# Editing a minibinder against a bacterial DUF1579 protein

The target is a bacterial DUF1579 domain-containing protein: MRSLGFSLFVVLMSPFVSAQSHAHESQPQKSGAQESVDKAVPSDAQKSFDKLKTLAGSWEGHPKVVPPVPALDGKSAHVTFRVASRGHTLMHDLKIESIPDNPITMLVVDADRLLLTHYCDADNRPRMVGKMSADGKTVEFDFLDISGNVKPGHMHHAVFTFVDENHHIEEWTFMMPGDNPVRVRFDLERTKEANGAPGE

The starting binder is a three-helix design of 73 residues: MFLFSFEEVLKSSGGGTVEEKIDALNEAFVEEAKELRETMKEYGVSESTFEALLEFLRRSYERALEEILRAAQ

A model of the two together, with the target as the first chain:
Amino acid sequence: MRSLGFSLFVVLMSPFVSAQSHAHESQPQKSGAQESVDKAVPSDAQKSFDKLKTLAGSWEGHPKVVPPVPALDGKSAHVTFRVASRGHTLMHDLKIESIPDNPITMLVVDADRLLLTHYCDADNRPRMVGKMSADGKTVEFDFLDISGNVKPGHMHHAVFTFVDENHHIEEWTFMMPGDNPVRVRFDLERTKEANGAPGE
Amino acid sequence: MFLFSFEEVLKSSGGGTVEEKIDALNEAFVEEAKELRETMKEYGVSESTFEALLEFLRRSYERALEEILRAAQ
Repeated sequence: MRSLGFSLFVVLMSPFVSAQSHAHESQPQKSGAQESVDKAVPSDAQKSFDKLKTLAGSWEGHPKVVPPVPALDGKSAHVTFRVASRGHTLMHDLKIESIPDNPITMLVVDADRLLLTHYCDADNRPRMVGKMSADGKTVEFDFLDISGNVKPGHMHHAVFTFVDENHHIEEWTFMMPGDNPVRVRFDLERTKEANGAPGE
Repeated sequence: MFLFSFEEVLKSSGGGTVEEKIDALNEAFVEEAKELRETMKEYGVSESTFEALLEFLRRSYERALEEILRAAQ
């Protein structure tokens, strides 16, 4: 076991490895000062999503369409927002009186983006990215991409305006072929909760 | 697409024969298509937008017709 004698000369070089013997020096000194509270400051996307989650519950109003579509005149619209997936998703469910289509819109935070995906009987899936205004009163969704059948047109843009706890506005733009928009405005008032508003 | 429906026509003709329901539906479709055309012309909507809206109207009609025929089984 003579290799250890050789190590003794290397020991003159080793004494500077003072970290070797003080497992005891691994004191929890670092934890309090070094760890920032990253979760204390949500991203802009998360802030926008959290504000949209306050819309959870049931809403009612009337569509205002440009150009006017006669079939929608005098119809009532019902919107339900439901928080799901333990707070990670928000579902928007639209029903208009006597209209068989029931569009569903899913909202999530995807990395650093507020992502919207829309599902309706056009059989396509447009996606949009949301950005809240500097005053916190609107969230505007700009077109990202789409899959499915694009021939009939697709949802292309949406703006959500927070008026107060019991009133919000949704402005949706459906883009028809040839860059021809159909714009629908819903002035919505909160009603009794229909379902799917967990964590109130 | 949530723009068109024949639900009110189906409800108001609910006591009729299959033929009476189809006749009511066909009359409603023609009337709706006329109204759509006049509205799109008044607002200066392009032919391509009118044709796309008319296609959604046709899909709503076809769905309503299928419901009438299926209920007659």

The target's site includes a hydrophobic strand surface (M155, F174, M176), a proline-rich stretch from V66 to L72, and the polar residues S98, D121 and N180. The binder meets it mainly with its N-terminal loop and second and third helices. All structures and binding changes here come from computation, with nothing measured in the lab.

## T49I and A52N

In the binder's third helix, T49 touches target M176 and hydrogen-bonds to N180, while A52 rests against target M176 and P177. The predicted outcome of T49I with A52N is an improvement, and this mutant becomes the best design so far.

I49 lies against target N180, and N52 hydrogen-bonds to it while still touching M176. Binder M1 loses a backbone bond to target D101. The new amide pairing may help, but this mutant cannot separate the edits.

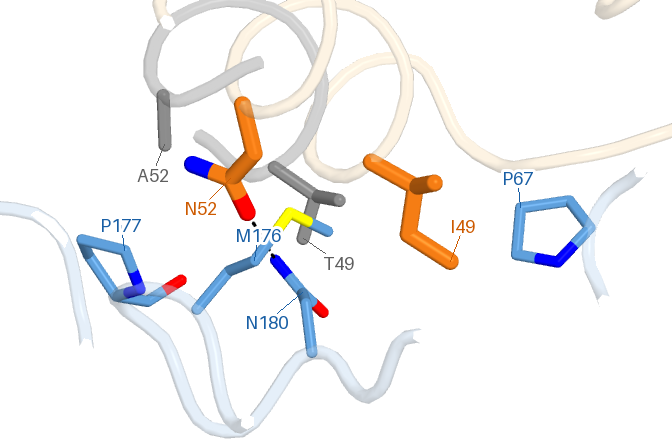
T49I and A52N near target M176, P177 and N180, with old side chains gray, new ones orange and target residues blue. Each close-up shows one of several predicted models, with close polar atoms joined by dashes; some don't hold up in repeat predictions, and the text doesn't count them.

## E55R

Binder E55, also in the third helix, has no steady contact with the target. Predicted affinity for E55R falls sharply. No reliable bound arrangement emerges, and the contacts do not explain why this charge reversal matters.

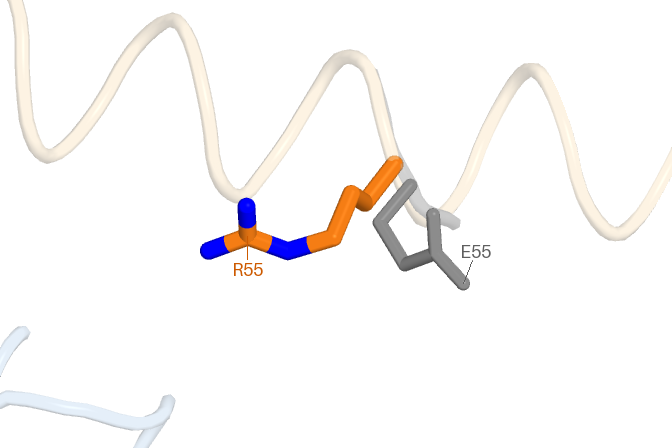
E55R, with no target residue close enough to draw.

## L3F, E7S, T39W and N52F

Binder L3 touches target V69, E7 grazes S98 and P100, T39 rests on P68 and P70, and N52 bonds to N180. With all four edits included, the binder is expected to fall far behind the best design so far. Its placement becomes uncertain. Three new aromatic side chains could crowd the interface, though no single edit can be blamed.

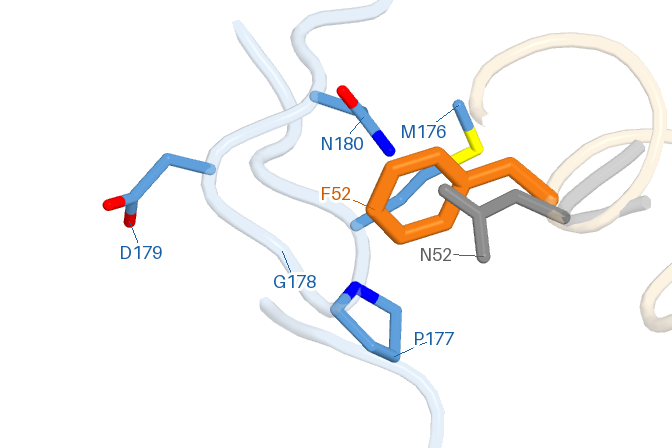
N52F, overlaid on the earlier design's pose, near target M176, P177 and N180.

## F2K

F2, in the binder's N-terminal loop, now only brushes target I99 and D101. The modelled outcome of F2K is a large loss, with no dependable docking. In the starting design F2 lies against target I96, M155 and V184, so a charged lysine may be poorly suited to this neighborhood.

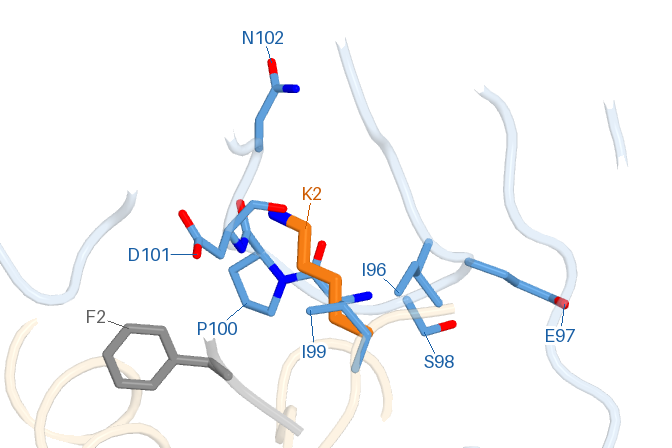
F2K, overlaid on the earlier design's pose, beside target I96 through N102.

## R63Q

Binder R63, in the third helix, forms a salt bridge with target D121 and hydrogen-bonds to its backbone. Predicted affinity for R63Q stays about the same, and the edit is not kept. Q63 makes no steady contact, while binder F4 picks up target A71. The salt bridge appears dispensable, perhaps because water competes well for such charges.

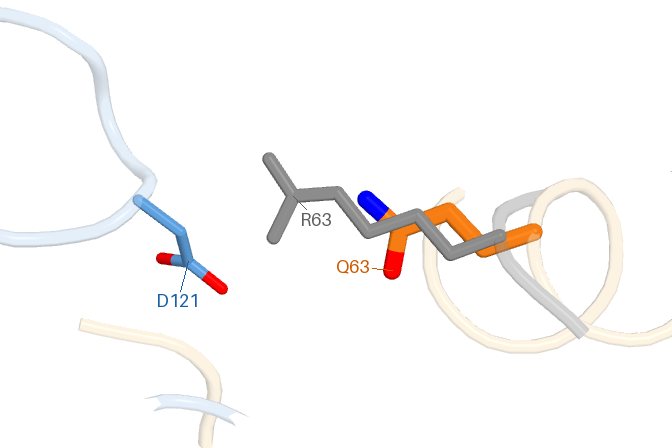
R63Q beside target D121.

## N52F and R63N

These edits replace the binder's partners for target N180 and D121, respectively. With both included, the binder is predicted to do far worse than the best design so far, and it finds no convincing placement. Since position 63 tolerates glutamine, suspicion falls on F52, whose ring cannot replace the amide's hydrogen bond, though N63 is untested alone.

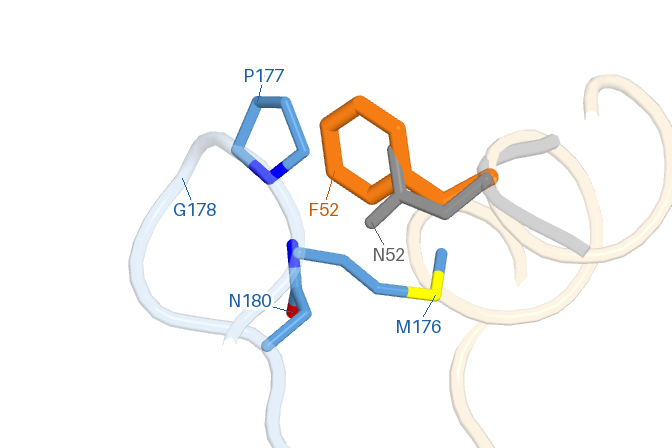
N52F near target M176, P177 and N180.

## N52A

This edit restores the original alanine, removing the amide that touches target M176 and bonds to N180. The computed outcome is a large loss, with no reliable pose. This mutant is the starting design plus T49I, so that edit alone does not explain the earlier gain. With threonine's hydrogen bond gone from position 49, the binder probably depends on the one from N52.

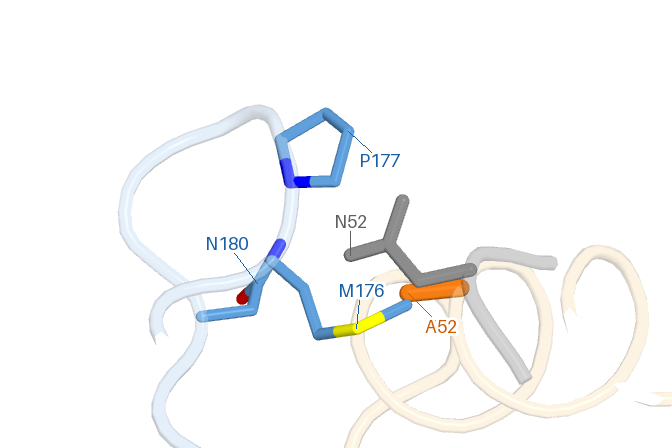
N52A near target M176, P177 and N180.

## E8I, Y43I, S48D and R59A

Binder E8 forms a salt bridge with target K75, Y43 covers V66 through P68, S48 hydrogen-bonds to N180, and R59 leans on P152. Predicted affinity for this mutant drops steeply. Its position on the target is unresolved, and with several contacts altered together, the cause is too.

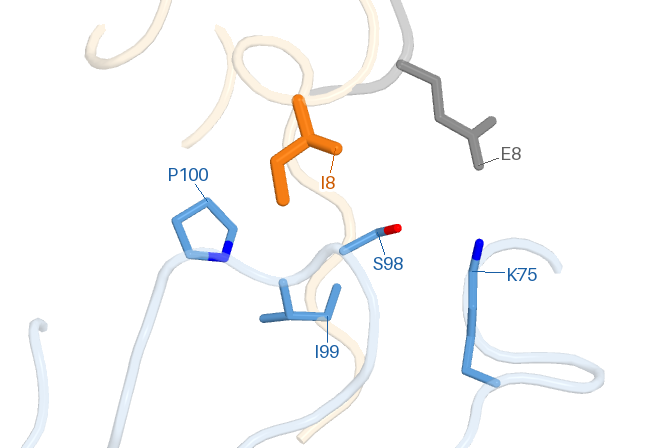
E8I, overlaid on the earlier design's pose, near target K75, S98, I99 and P100.

## N52L and F56I

Binder N52 bonds to target N180, and F56, a helical turn away, sits against P152, F174 and M176. With N52L and F56I included, the binder is expected to trail the best design so far by a wide margin. No trustworthy complex forms. The missing hydrogen bond, a poor fit of branched isoleucine, or both could be responsible.

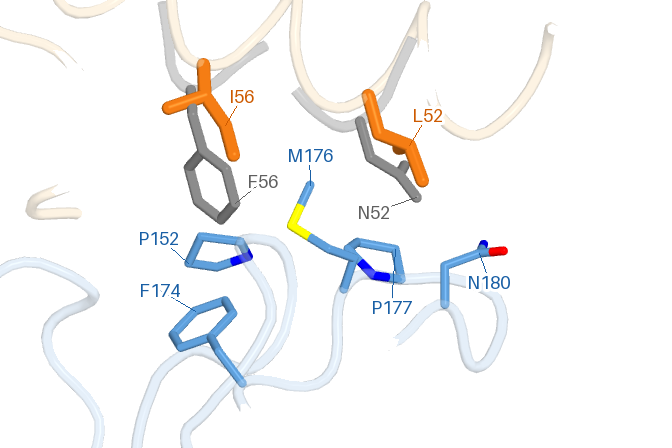
N52L and F56I near target P152, F174, M176 and N180.

## L3M and M40F

Binder L3 touches target V69, and M40, in the second helix, touches P67. The predicted outcome of L3M with M40F is a large loss, leaving the binding mode uncertain. Both positions stay hydrophobic, so shape may matter here, but the two effects cannot be separated.

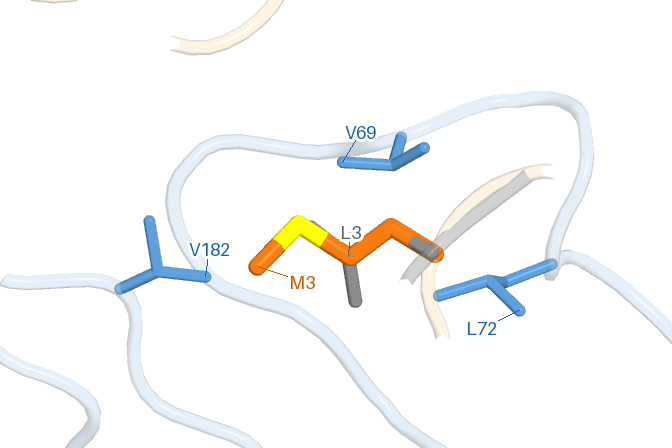
L3M near target V69, L72 and V182.

## E32A

E32, in the binder's second helix, makes only glancing contact with target A71. Predicted affinity for E32A goes far down, and no credible pose remains. So faint a contact does not explain the result.

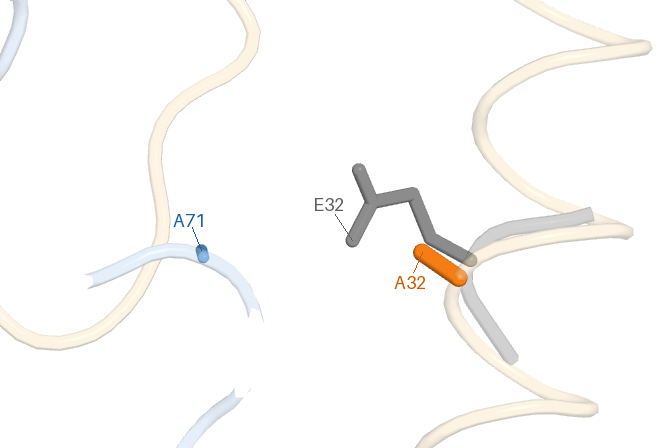
E32A beside target A71.

## T39S

Binder T39, further along that helix, rests on target P68 and P70. With T39S included, the binder is predicted to outbind the best design so far, and this mutant takes its place.

S39 hydrogen-bonds to the backbone of target P68 and still touches P70. Dropping threonine's methyl group may let the hydroxyl reach the carbonyl. The N-terminal loop also adjusts: binder F2 gains target F174 and F4 gains A71, while L3 loses V69.

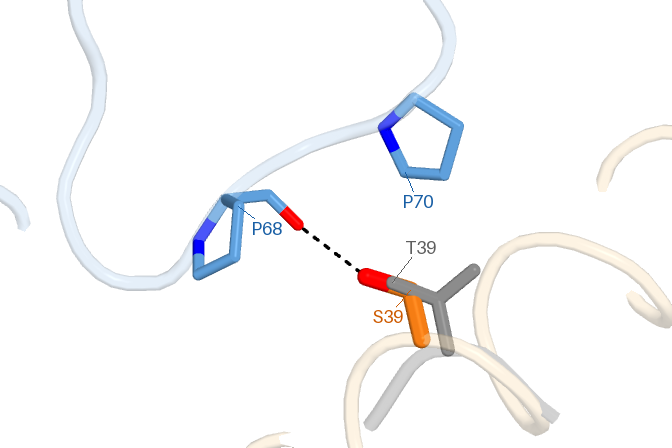
T39S beside target P68 and P70.

## E8D, V30I, V45A and F56M

Binder E8 pairs with target K75 and hydrogen-bonds to S98, V30 has no steady target contact, V45 touches P67, and F56 lies on F174 and M176. The modelled outcome of these four edits is an improvement, and all are carried forward.

D8 keeps the bond to target S98 but gives up the salt bridge. I30 and A45 make no steady contact, M56 only skims target F174 and M176, and binder L53 gains target V69. The helices may seat better with less bulk, but the contacts do not single out a cause.

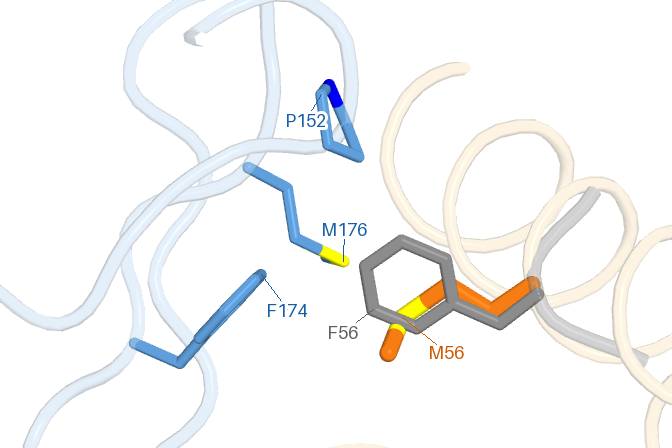
F56M near target P152, F174 and M176.

## N52L

Binder N52 still touches target M176 and bonds to N180. Predicted affinity for N52L alone goes down, so asparagine stays.

L52 contacts target M176, P177 and N180 but cannot hydrogen-bond. Binder S48 also loses its bond to N180, L53 leaves target V69, and R63 loses its backbone bond to D121, although L3 gains V182. Leucine is close to asparagine in size, which suggests that the amide itself matters.

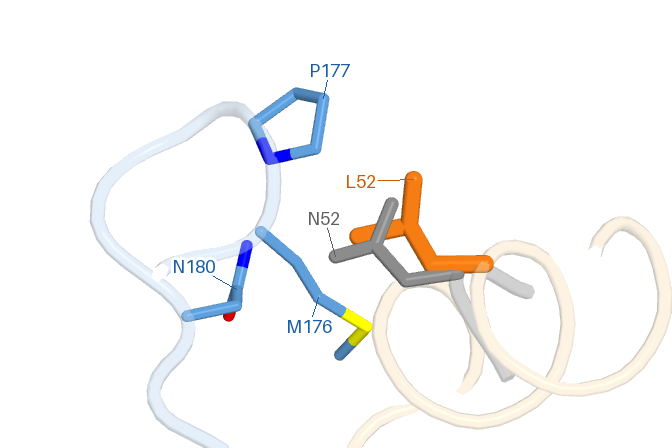
N52L near target M176, P177 and N180.

## S5N

S5, in the binder's N-terminal loop, hydrogen-bonds to the backbone of target S98 and touches I99. With S5N included, the binder is expected to underperform the best design so far.

N5 keeps that bond and lies against target S98 through P100, while binder M1 gains target F174. Added contact evidently need not help; the larger side chain may push the loop out of its preferred position.

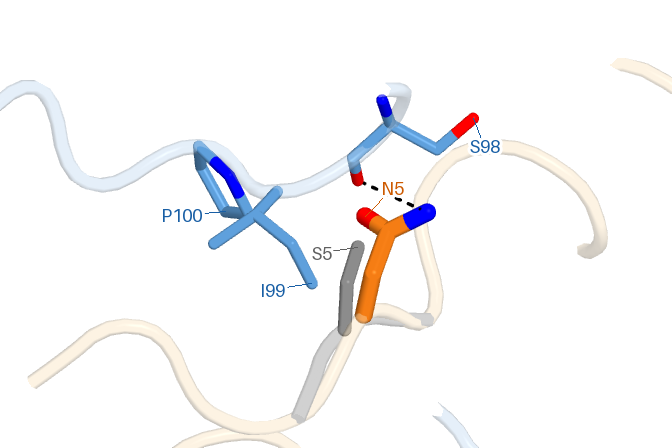
S5N beside target S98, I99 and P100.

## M40P and L53V

Binder M40 touches target P67, and L53 spans V69 and M176. The computed outcome of M40P with L53V is a large loss, with no well-defined complex. Proline tends to disrupt helices and valine has a shorter reach than leucine, so either could contribute.

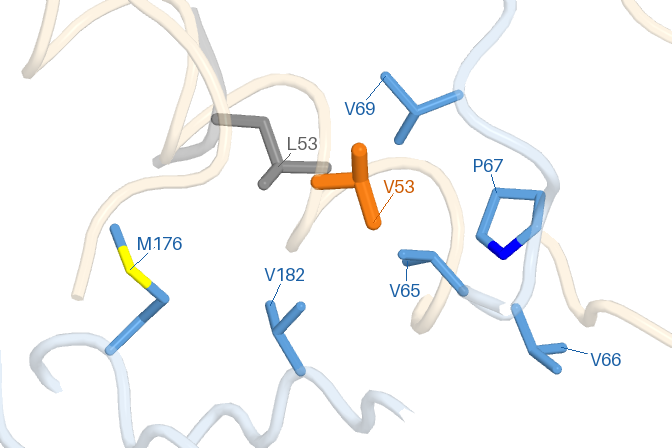
L53V near target P67, V69, M176 and V182.

## E7D

E7, in the binder's first helix, lightly touches target S98 and P100. Predicted affinity for E7D is essentially unchanged, and the edit is not adopted. D7 makes the same faint contacts, while binder L53 loses target V69 and R63 loses its packing against D121. A peripheral acid can apparently be shortened at little cost.

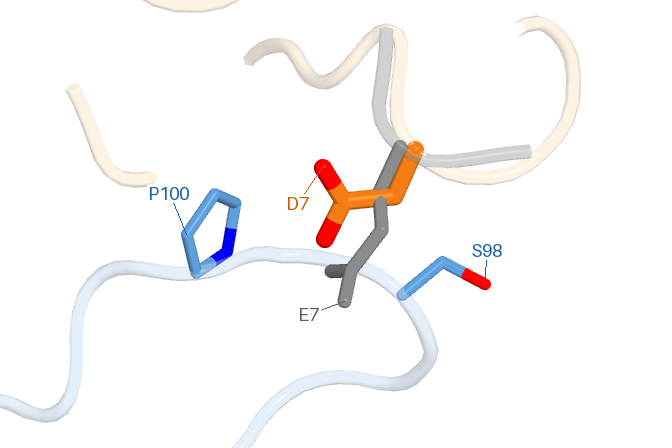
E7D beside target S98 and P100.

## The final design

The best design overall carries E8D, V30I, T39S, V45A, T49I, A52N and F56M. It has a confidently modelled interface and is predicted to bind far better than the starting design.

Its sequence is: MFLFSFEDVLKSSGGGTVEEKIDALNEAFIEEAKELRESMKEYGASESIFENLLEMLRRSYERALEEILRAAQ

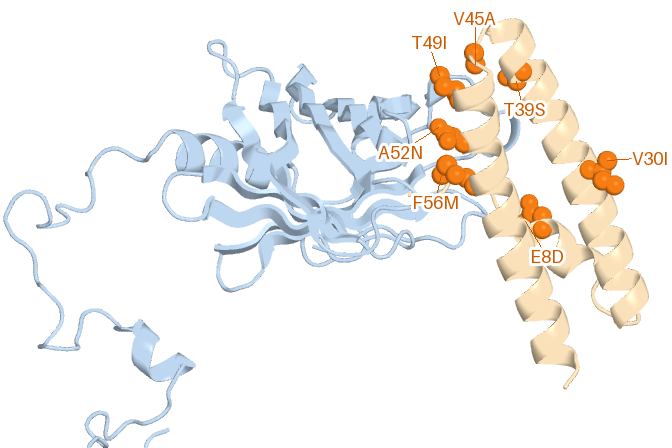
The final complex, with the target pale blue, the binder pale orange and side chains that differ from the start as orange spheres.

## What this target wants

The predictions favor compact polar side chains at three binder positions: asparagine at 52 for target N180, serine at 39 for the P68 backbone, and serine at 5 for the S98 backbone. Single edits support each choice. Binder S48 and D8 add hydrogen bonds to target N180 and S98.

Around these, the favored design places hydrophobic side chains on the target's proline-rich stretch: binder L3 and F4 on V69, M40 and Y43 on P67, and L53 between V69 and M176. Their individual contributions are less certain, since none is edited alone. The salt bridge from binder R63 to target D121 appears optional, and position 7 accepts either acid.

The predictions argue against nonpolar residues at binder position 52 alongside I49, lysine at 2 and asparagine at 5. They also favor keeping binder E32 and E55, whose replacements fare badly even though these glutamates have little or no contact with the target.